# Reshaping a nanobody against a bacterial head-tail adaptor protein

The starting design is a 119-residue nanobody that lies against the β-strands of a bacterial head-tail adaptor protein, touching them with all three of its binding loops (CDRs). Every structure and binding outcome here is a computer prediction, not a measurement.

Target sequence: MKTAIRAGQLKHVGVIKEASYTITGQPGDYITLFSSRFGIDKEAVSKVDEENNTGNKKSLSLFARYNNKIQNGQALFIFGNLYKISELDNEGFENRRLNLTITQI

Starting nanobody: QVQLVESGGGLVQAGGSLRLSCAASGSTSNIDSMGWYRQAPGKQRELVAAINTGGSVLYADSVKGRFTISRDNAKNTVYLQMNSLKPGDTAVYYCNLFQLAPEGVDEYWGQGTQVTVSS

Numbering runs sequentially along each chain, not by an antibody scheme, and residues belong to the binder unless labelled as the target's.

In CDR1, D32 hydrogen-bonds to target T32. In CDR2, N52 rests on target I31 and L58 on target E18. S56 sits against target G28 and bonds to the backbone of target D29, while V57 pairs backbone to backbone with target Y21. In CDR3, F98 covers target T32, L33 and F34, and V105 meets target V15.

Each round alters the best design so far, called the baseline.

## Round 1: N52H

N52, which rests on target I31, becomes histidine. Introducing N52H is predicted to raise binding, and it enters the baseline.

H52 keeps that contact and also lies against target D29, forming a hydrogen bond. Nearby, S56 gains contacts with target S20 and Y21. A ring offering both a flat face and a hydrogen-bond donor probably suits this partly acidic, partly greasy patch.

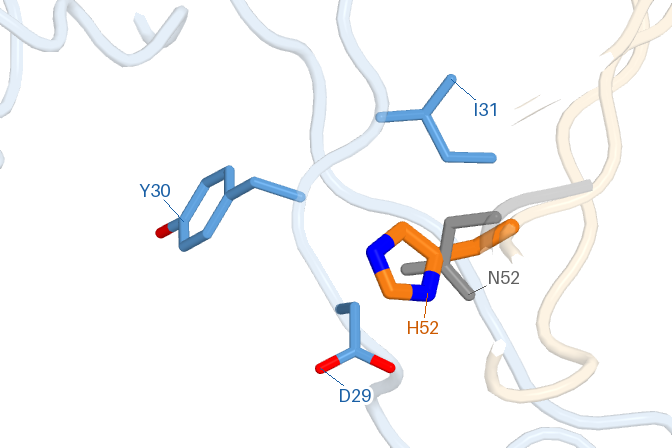
N52H, with the old side chain in gray, the new one in orange, and target D29, Y30 and I31 in blue. Here and below, any dashes link polar atoms that lie close in one sampled model; a bond that most other predictions lack is treated as absent in the text.

## Round 2: V57I+L58F

V57, paired with the backbone of target Y21, becomes isoleucine, and L58, against target E18, becomes phenylalanine. The variant is predicted to bind worse, so the baseline stands.

The backbone bond survives and F58 adds target I31, but the binder's Y37 loses a hydrogen bond to the backbone of target L33. Extra bulk may shift the binder, though neither substitution can be blamed alone.

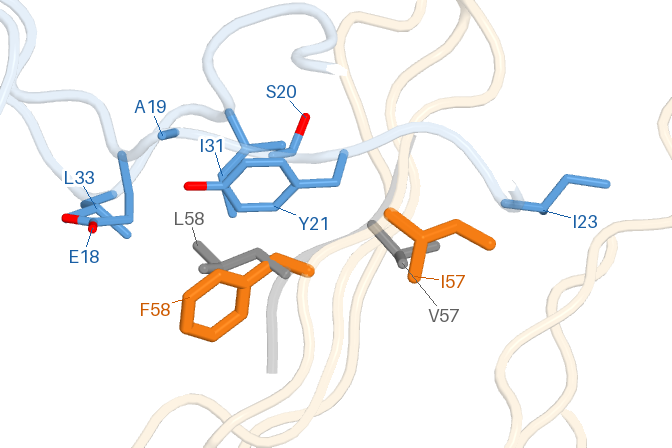
V57I+L58F among target residues including E18, Y21, I31 and L33.

## Round 3: S33N

S33 in CDR1 only grazes target I31 and T32. As a result of S33N, predicted affinity rises, and the substitution is kept.

N33 settles against both residues and hydrogen-bonds to the backbone of target T32. L58 also picks up target I31, and V105 target T32. The longer amide seems to span a gap that serine cannot.

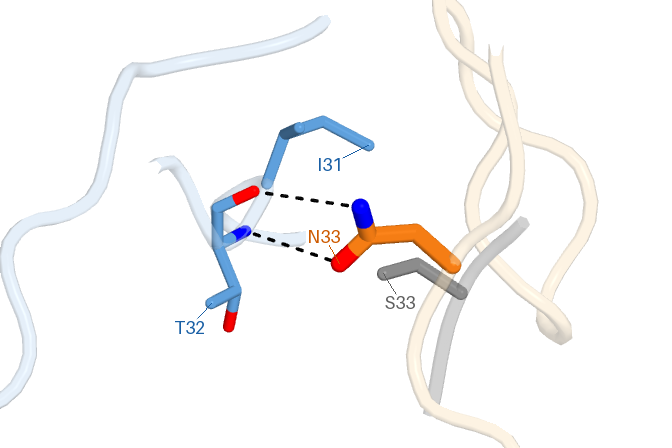
S33N beside target I31 and T32.

## Round 4: D32F

Phenylalanine replaces D32, which now has a salt bridge to target K17 as well as its bond to target T32. In predicted binding, D32F falls far short of the baseline and is dropped.

The binder adopts a different pose, with F32 against target F79. A large nonpolar ring can make neither polar contact and may not fit the original site.

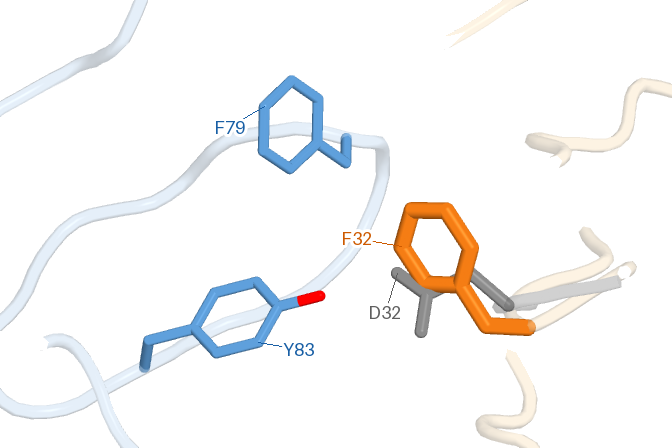
D32F near target F79 and Y83, with the old binder laid onto the new pose.

## Round 5: N33Y

N33 touches target I31 and T32, bonding to the latter's backbone. If the binder takes on N33Y, its engagement is expected to be severely impaired, so asparagine stays.

The variant has no reliable placement on the target. Tyrosine is plausibly too large for a spot so near the target's main chain.

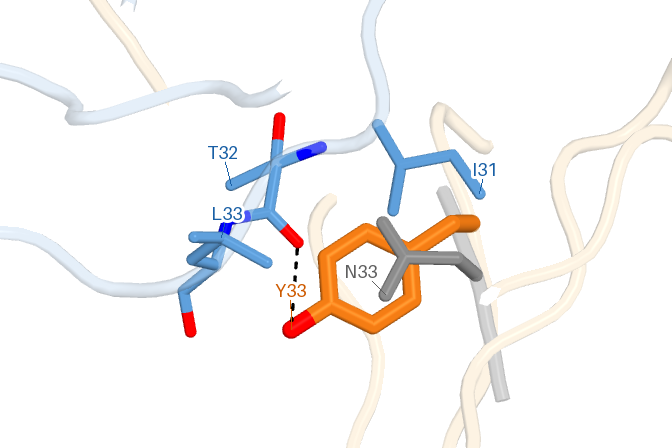
N33Y with target I31, T32 and L33.

## Round 6: S56I

S56 nestles among target S20, Y21 and G28, hydrogen-bonding to target S20 and the backbone of target D29. Taken on its own, S56I strongly disfavors modelled binding and is discarded.

No dependable pose emerges. Isoleucine removes the hydroxyl and adds branched bulk, and either could upset this snug polar site.

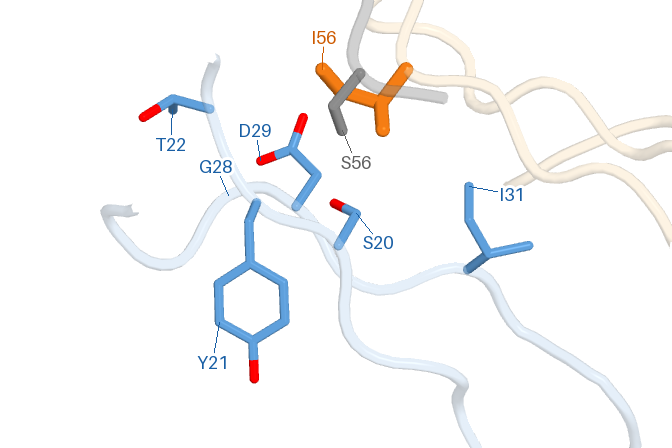
S56I amid target residues including S20, Y21, G28 and D29.

## Round 7: V57M

V57 holds target Y21 through its backbone alone. Introducing V57M is expected to strengthen binding, and the variant becomes the baseline.

M57 preserves the backbone bond and reaches target I23. Its long, flexible side chain likely finds hydrophobic surface beyond valine's range.

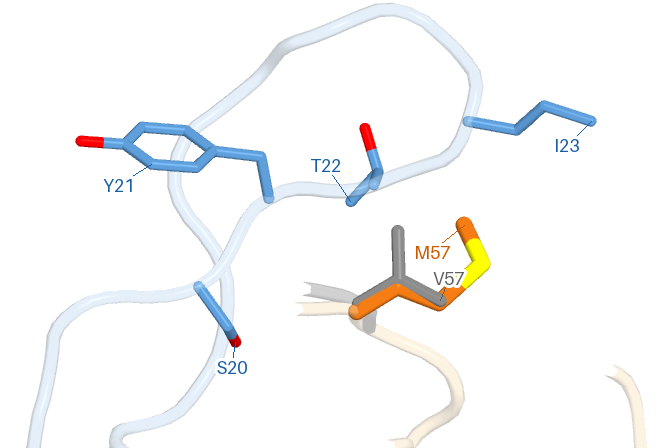
V57M alongside target S20, Y21, T22 and I23.

## Round 8: N33Y

With M57 in place, tyrosine again replaces N33, which still contacts target I31 and T32. The N33Y variant is predicted to bind far worse and is set aside.

Once more the binder cannot be placed with confidence. The added contact in CDR2 apparently does not make up for disturbing this site.

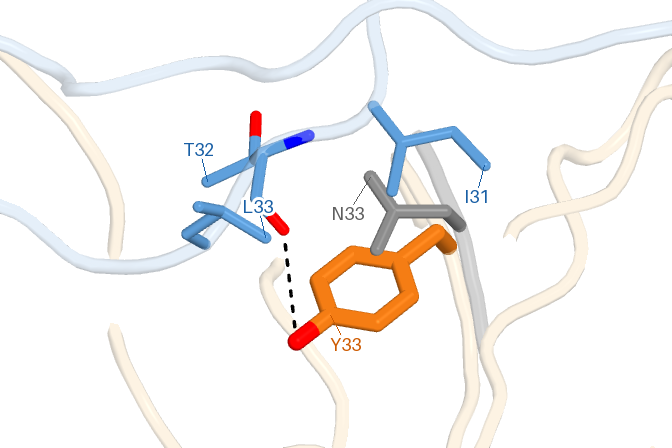
N33Y next to target I31, T32 and L33.

## Round 9: D32H

D32, still linked to target K17 and T32, becomes histidine. As a result, computed affinity drops sharply, and aspartate remains.

The pose is too uncertain to interpret. Histidine, like phenylalanine, removes the negative charge and adds a ring, so the cause could be charge, size or both.

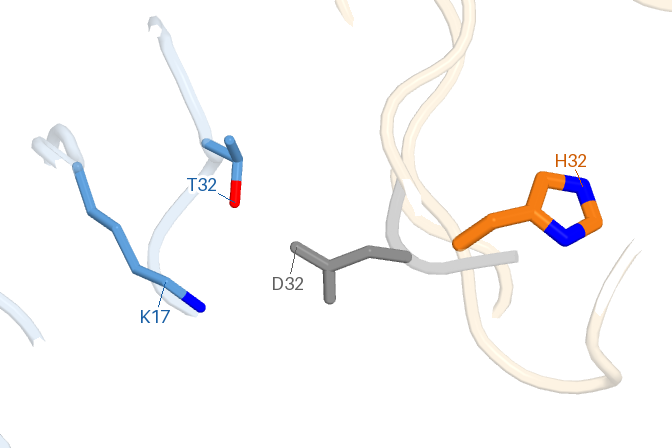
D32H near target K17 and T32, with the variant laid onto the earlier design's pose.

## Round 10: H52K

Lysine replaces H52, which bonds to target D29 and leans on target I31. Set against the baseline, H52K underperforms by a wide predicted margin and is not kept.

K52 still touches target I31 and bonds to the backbone of target Y30, but its positive charge lands near target K17. S56 also loses hold of target G28 and D29. Repulsion probably contributes, a reminder that an acidic residue can have basic neighbors.

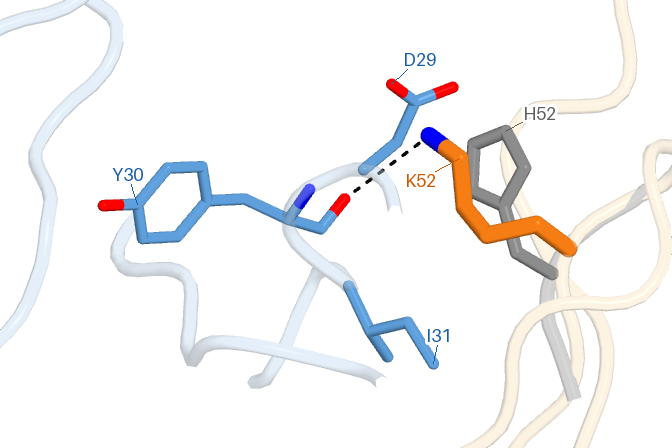
H52K with target D29, Y30 and I31.

## Round 11: H52F+V105R

H52 contacts target D29 and I31, while V105 sits on target V15 and T32. If the binder takes on H52F+V105R, its engagement is predicted to suffer greatly. The baseline holds.

No trustworthy pose is found. Phenylalanine cannot make histidine's hydrogen bond, and arginine brings a long, charged chain to a small hydrophobic contact. Either or both could be responsible.

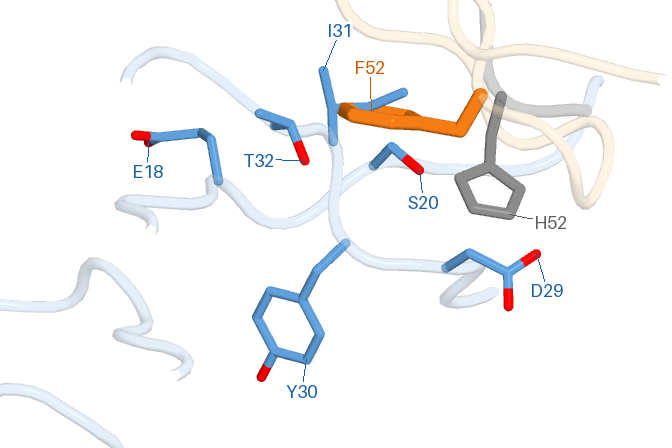
H52F near target residues including D29 and I31, with the variant laid onto the earlier design's pose.

## Round 12: S56I

Isoleucine is tried at position 56 of the M57 baseline, where serine still contacts target S20, Y21, G28 and D29. By itself, S56I appears highly unfavorable for predicted binding, and serine stays.

The binder again lacks a convincing placement, supporting the idea that this site needs something small and polar.

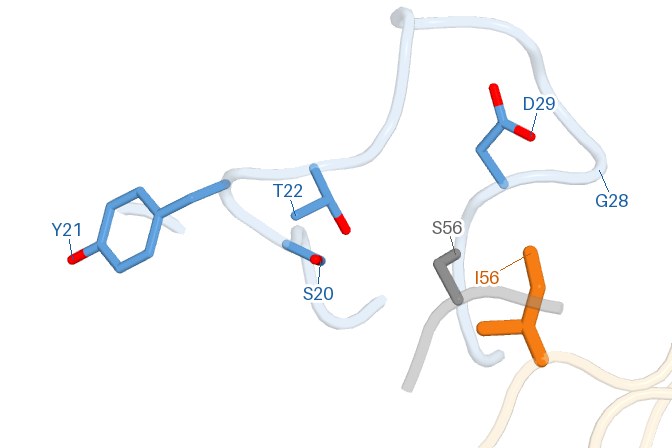
S56I with target S20, Y21, T22, G28 and D29.

## Round 13: F98P+L100D

In CDR3, F98 covers target T32, L33 and F34, while L100 has no lasting contact. Introducing F98P+L100D is predicted to improve binding, and both substitutions carry forward.

P98 touches only target T32, which D100 merely brushes. The gains lie further along the loop: E103 forms a salt bridge with target R37, and V105 meets target F34 and bonds through its backbone to target S35. The pair may reshape CDR3, though their roles cannot be separated.

Meanwhile, H52 leaves target I31, and D32 loses its links to target K17 and T32. Those contacts are evidently dispensable in this design.

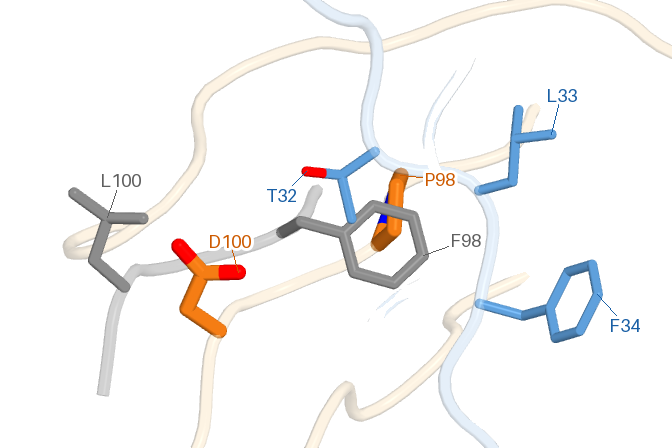
F98P+L100D beside target T32, L33 and F34.

## Round 14: H52N+M57T

H52, on target D29, reverts to asparagine, and M57, on target Y21 and I23, becomes threonine. This variant is expected to bind less well, leaving the baseline unchanged.

N52 trades target D29 for I31, and T57 keeps the backbone bond but misses target I23. S56 loses target S20, and N33 fits less closely against target T32. New contacts with target L33 and N68 apparently fail to offset these losses.

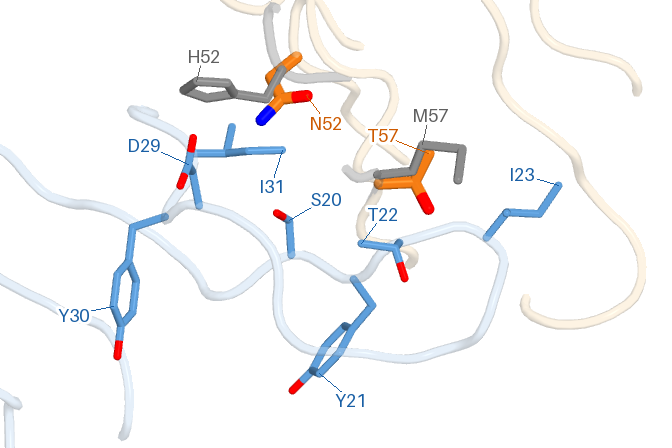
H52N+M57T among target residues including Y21, I23, D29 and I31.

## Round 15: L58I

L58, lying against target E18 and I31, becomes its isomer isoleucine. As a result, modelled affinity falls, and leucine is retained.

I58 keeps both contacts and adds target S20, while D32 and H52 regain target T32 and I31, respectively. N33 loses its packing against target T32, but overall the contacts do not explain the decline.

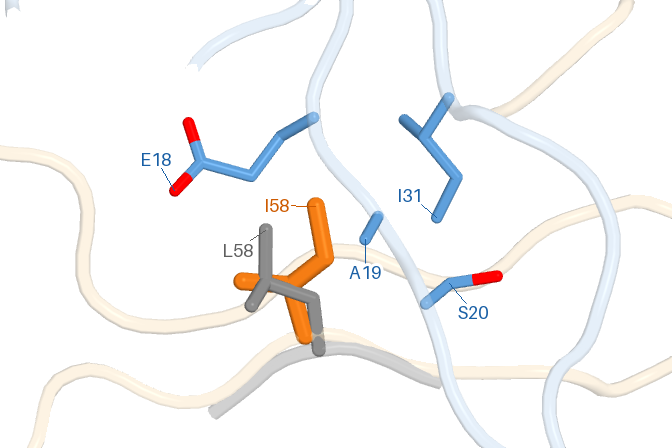
L58I with target E18, A19, S20 and I31.

## Round 16: E103N

Asparagine replaces E103, the salt-bridge partner of target R37. In predicted binding, E103N roughly matches the baseline, which stays as it is.

N103 only skims target V13 and S35. The lost bridge seems to be worth little, as is common for charge pairs that compete with water.

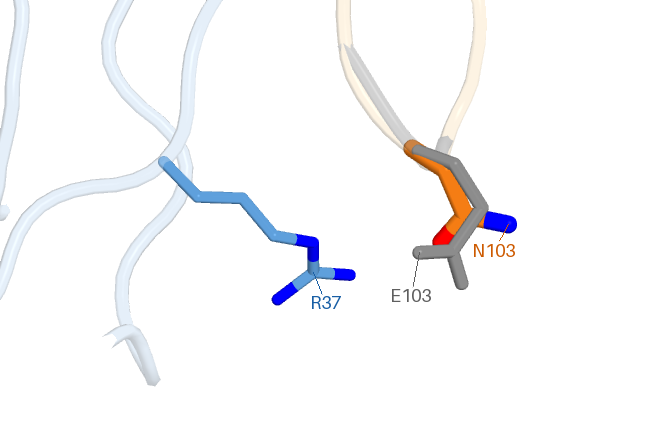
E103N and target R37.

## Round 17: L58Y

L58 rests on target E18 and I31. If the binder takes on L58Y, its engagement is expected to stay about the same, so the baseline keeps leucine.

Y58 touches target E18 but not I31. Elsewhere, Q44 meets target N68 and E107 forms a salt bridge with target K69. The gains and losses may simply cancel.

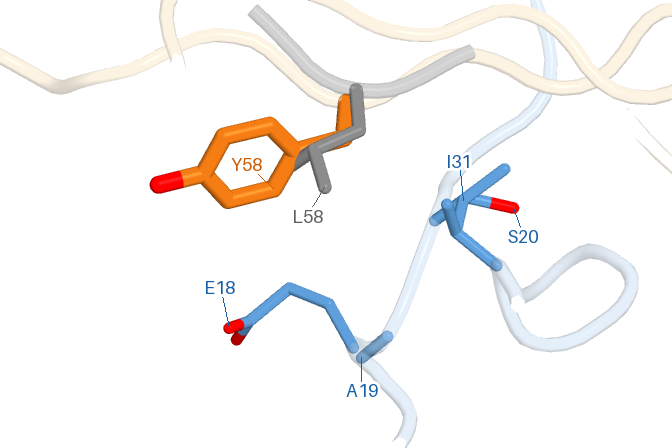
L58Y beside target E18, A19, S20 and I31.

## Round 18: L58E

The same leucine, against target E18 and I31, now becomes glutamate. Taken on its own, L58E heavily disfavors computed binding and is rejected.

There is no reliable pose to inspect. A likely cause is that glutamate puts a negative charge beside target E18 while giving up hydrophobic packing.

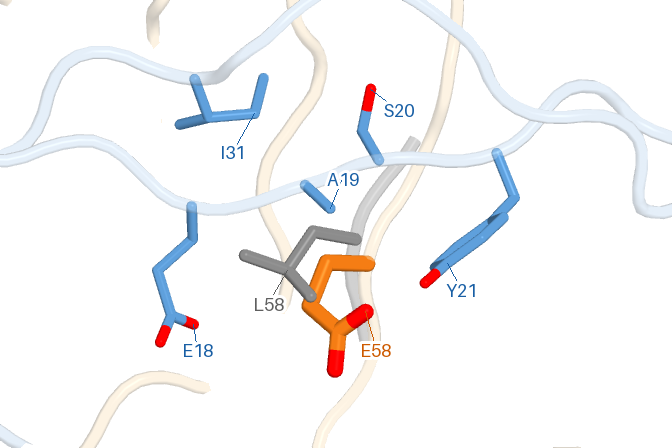
L58E near target residues including E18 and I31, with the variant laid onto the earlier design's pose.

## Round 19: H52A+E107R

H52 bonds to target D29, and E107 in CDR3 lies against target F34. Introducing H52A+E107R is predicted to lower binding steeply, and neither is adopted.

A52 still touches target D29 but without the hydrogen bond, and R107 finds no stable partner. N33 loses its hold on target T32, and E103 its bridge to target R37. The disturbance seems to spread across the loops, and cannot be assigned to one substitution.

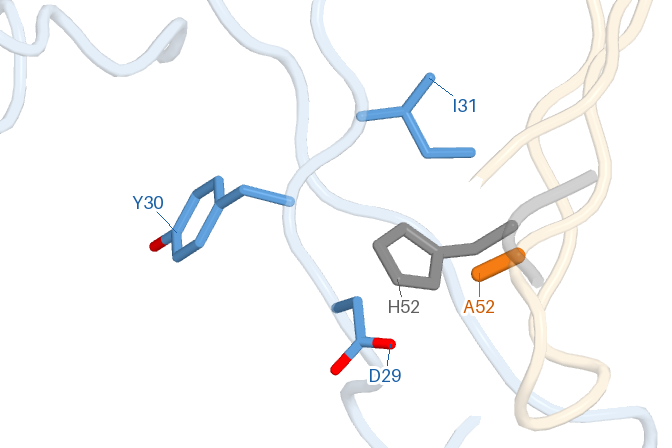
H52A with target D29, Y30 and I31.

## The final design: S33N+N52H+V57M+F98P+L100D

The best design is the baseline set in round 13. It is predicted to bind far better than the starting nanobody, with a confidently modelled interface.

Final nanobody: QVQLVESGGGLVQAGGSLRLSCAASGSTSNIDNMGWYRQAPGKQRELVAAIHTGGSMLYADSVKGRFTISRDNAKNTVYLQMNSLKPGDTAVYYCNLPQDAPEGVDEYWGQGTQVTVSS

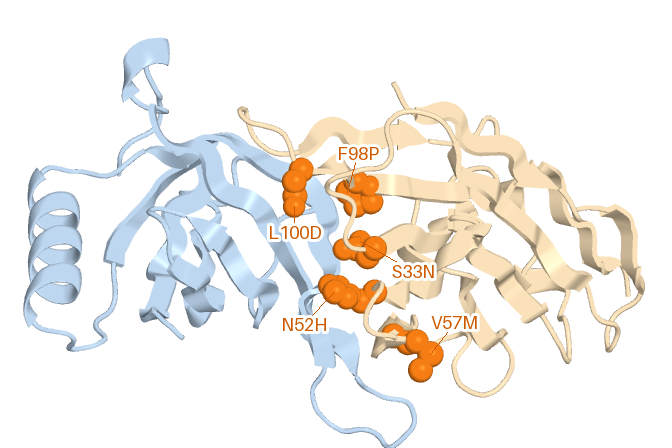
The final complex, with the target in pale blue, the binder in pale orange, and side chains that differ from the start as orange spheres.

## What this target wants from a binder

The predictions favor well-fitted hydrogen bonding along the target strand from G28 to T32. That means asparagine at binder position 33 for the backbone of target T32, histidine at 52 for target D29, and a small serine at 56 between target S20 and D29.

Beside these, they favor hydrophobic reach. Methionine at 57 extends to target I23 while its backbone pairs with target Y21. Leucine suits position 58, where tyrosine is tolerated and isoleucine does worse. In CDR3, P98 and D100 are favored as a pair, with V105 lying across target V15, T32, F34 and S35. The salt bridge from E103 appears optional.

The predictions argue against rings at 32, bulky replacements at 33 and 56, and charges placed near like charges: lysine at 52 by target K17, or glutamate at 58 by target E18.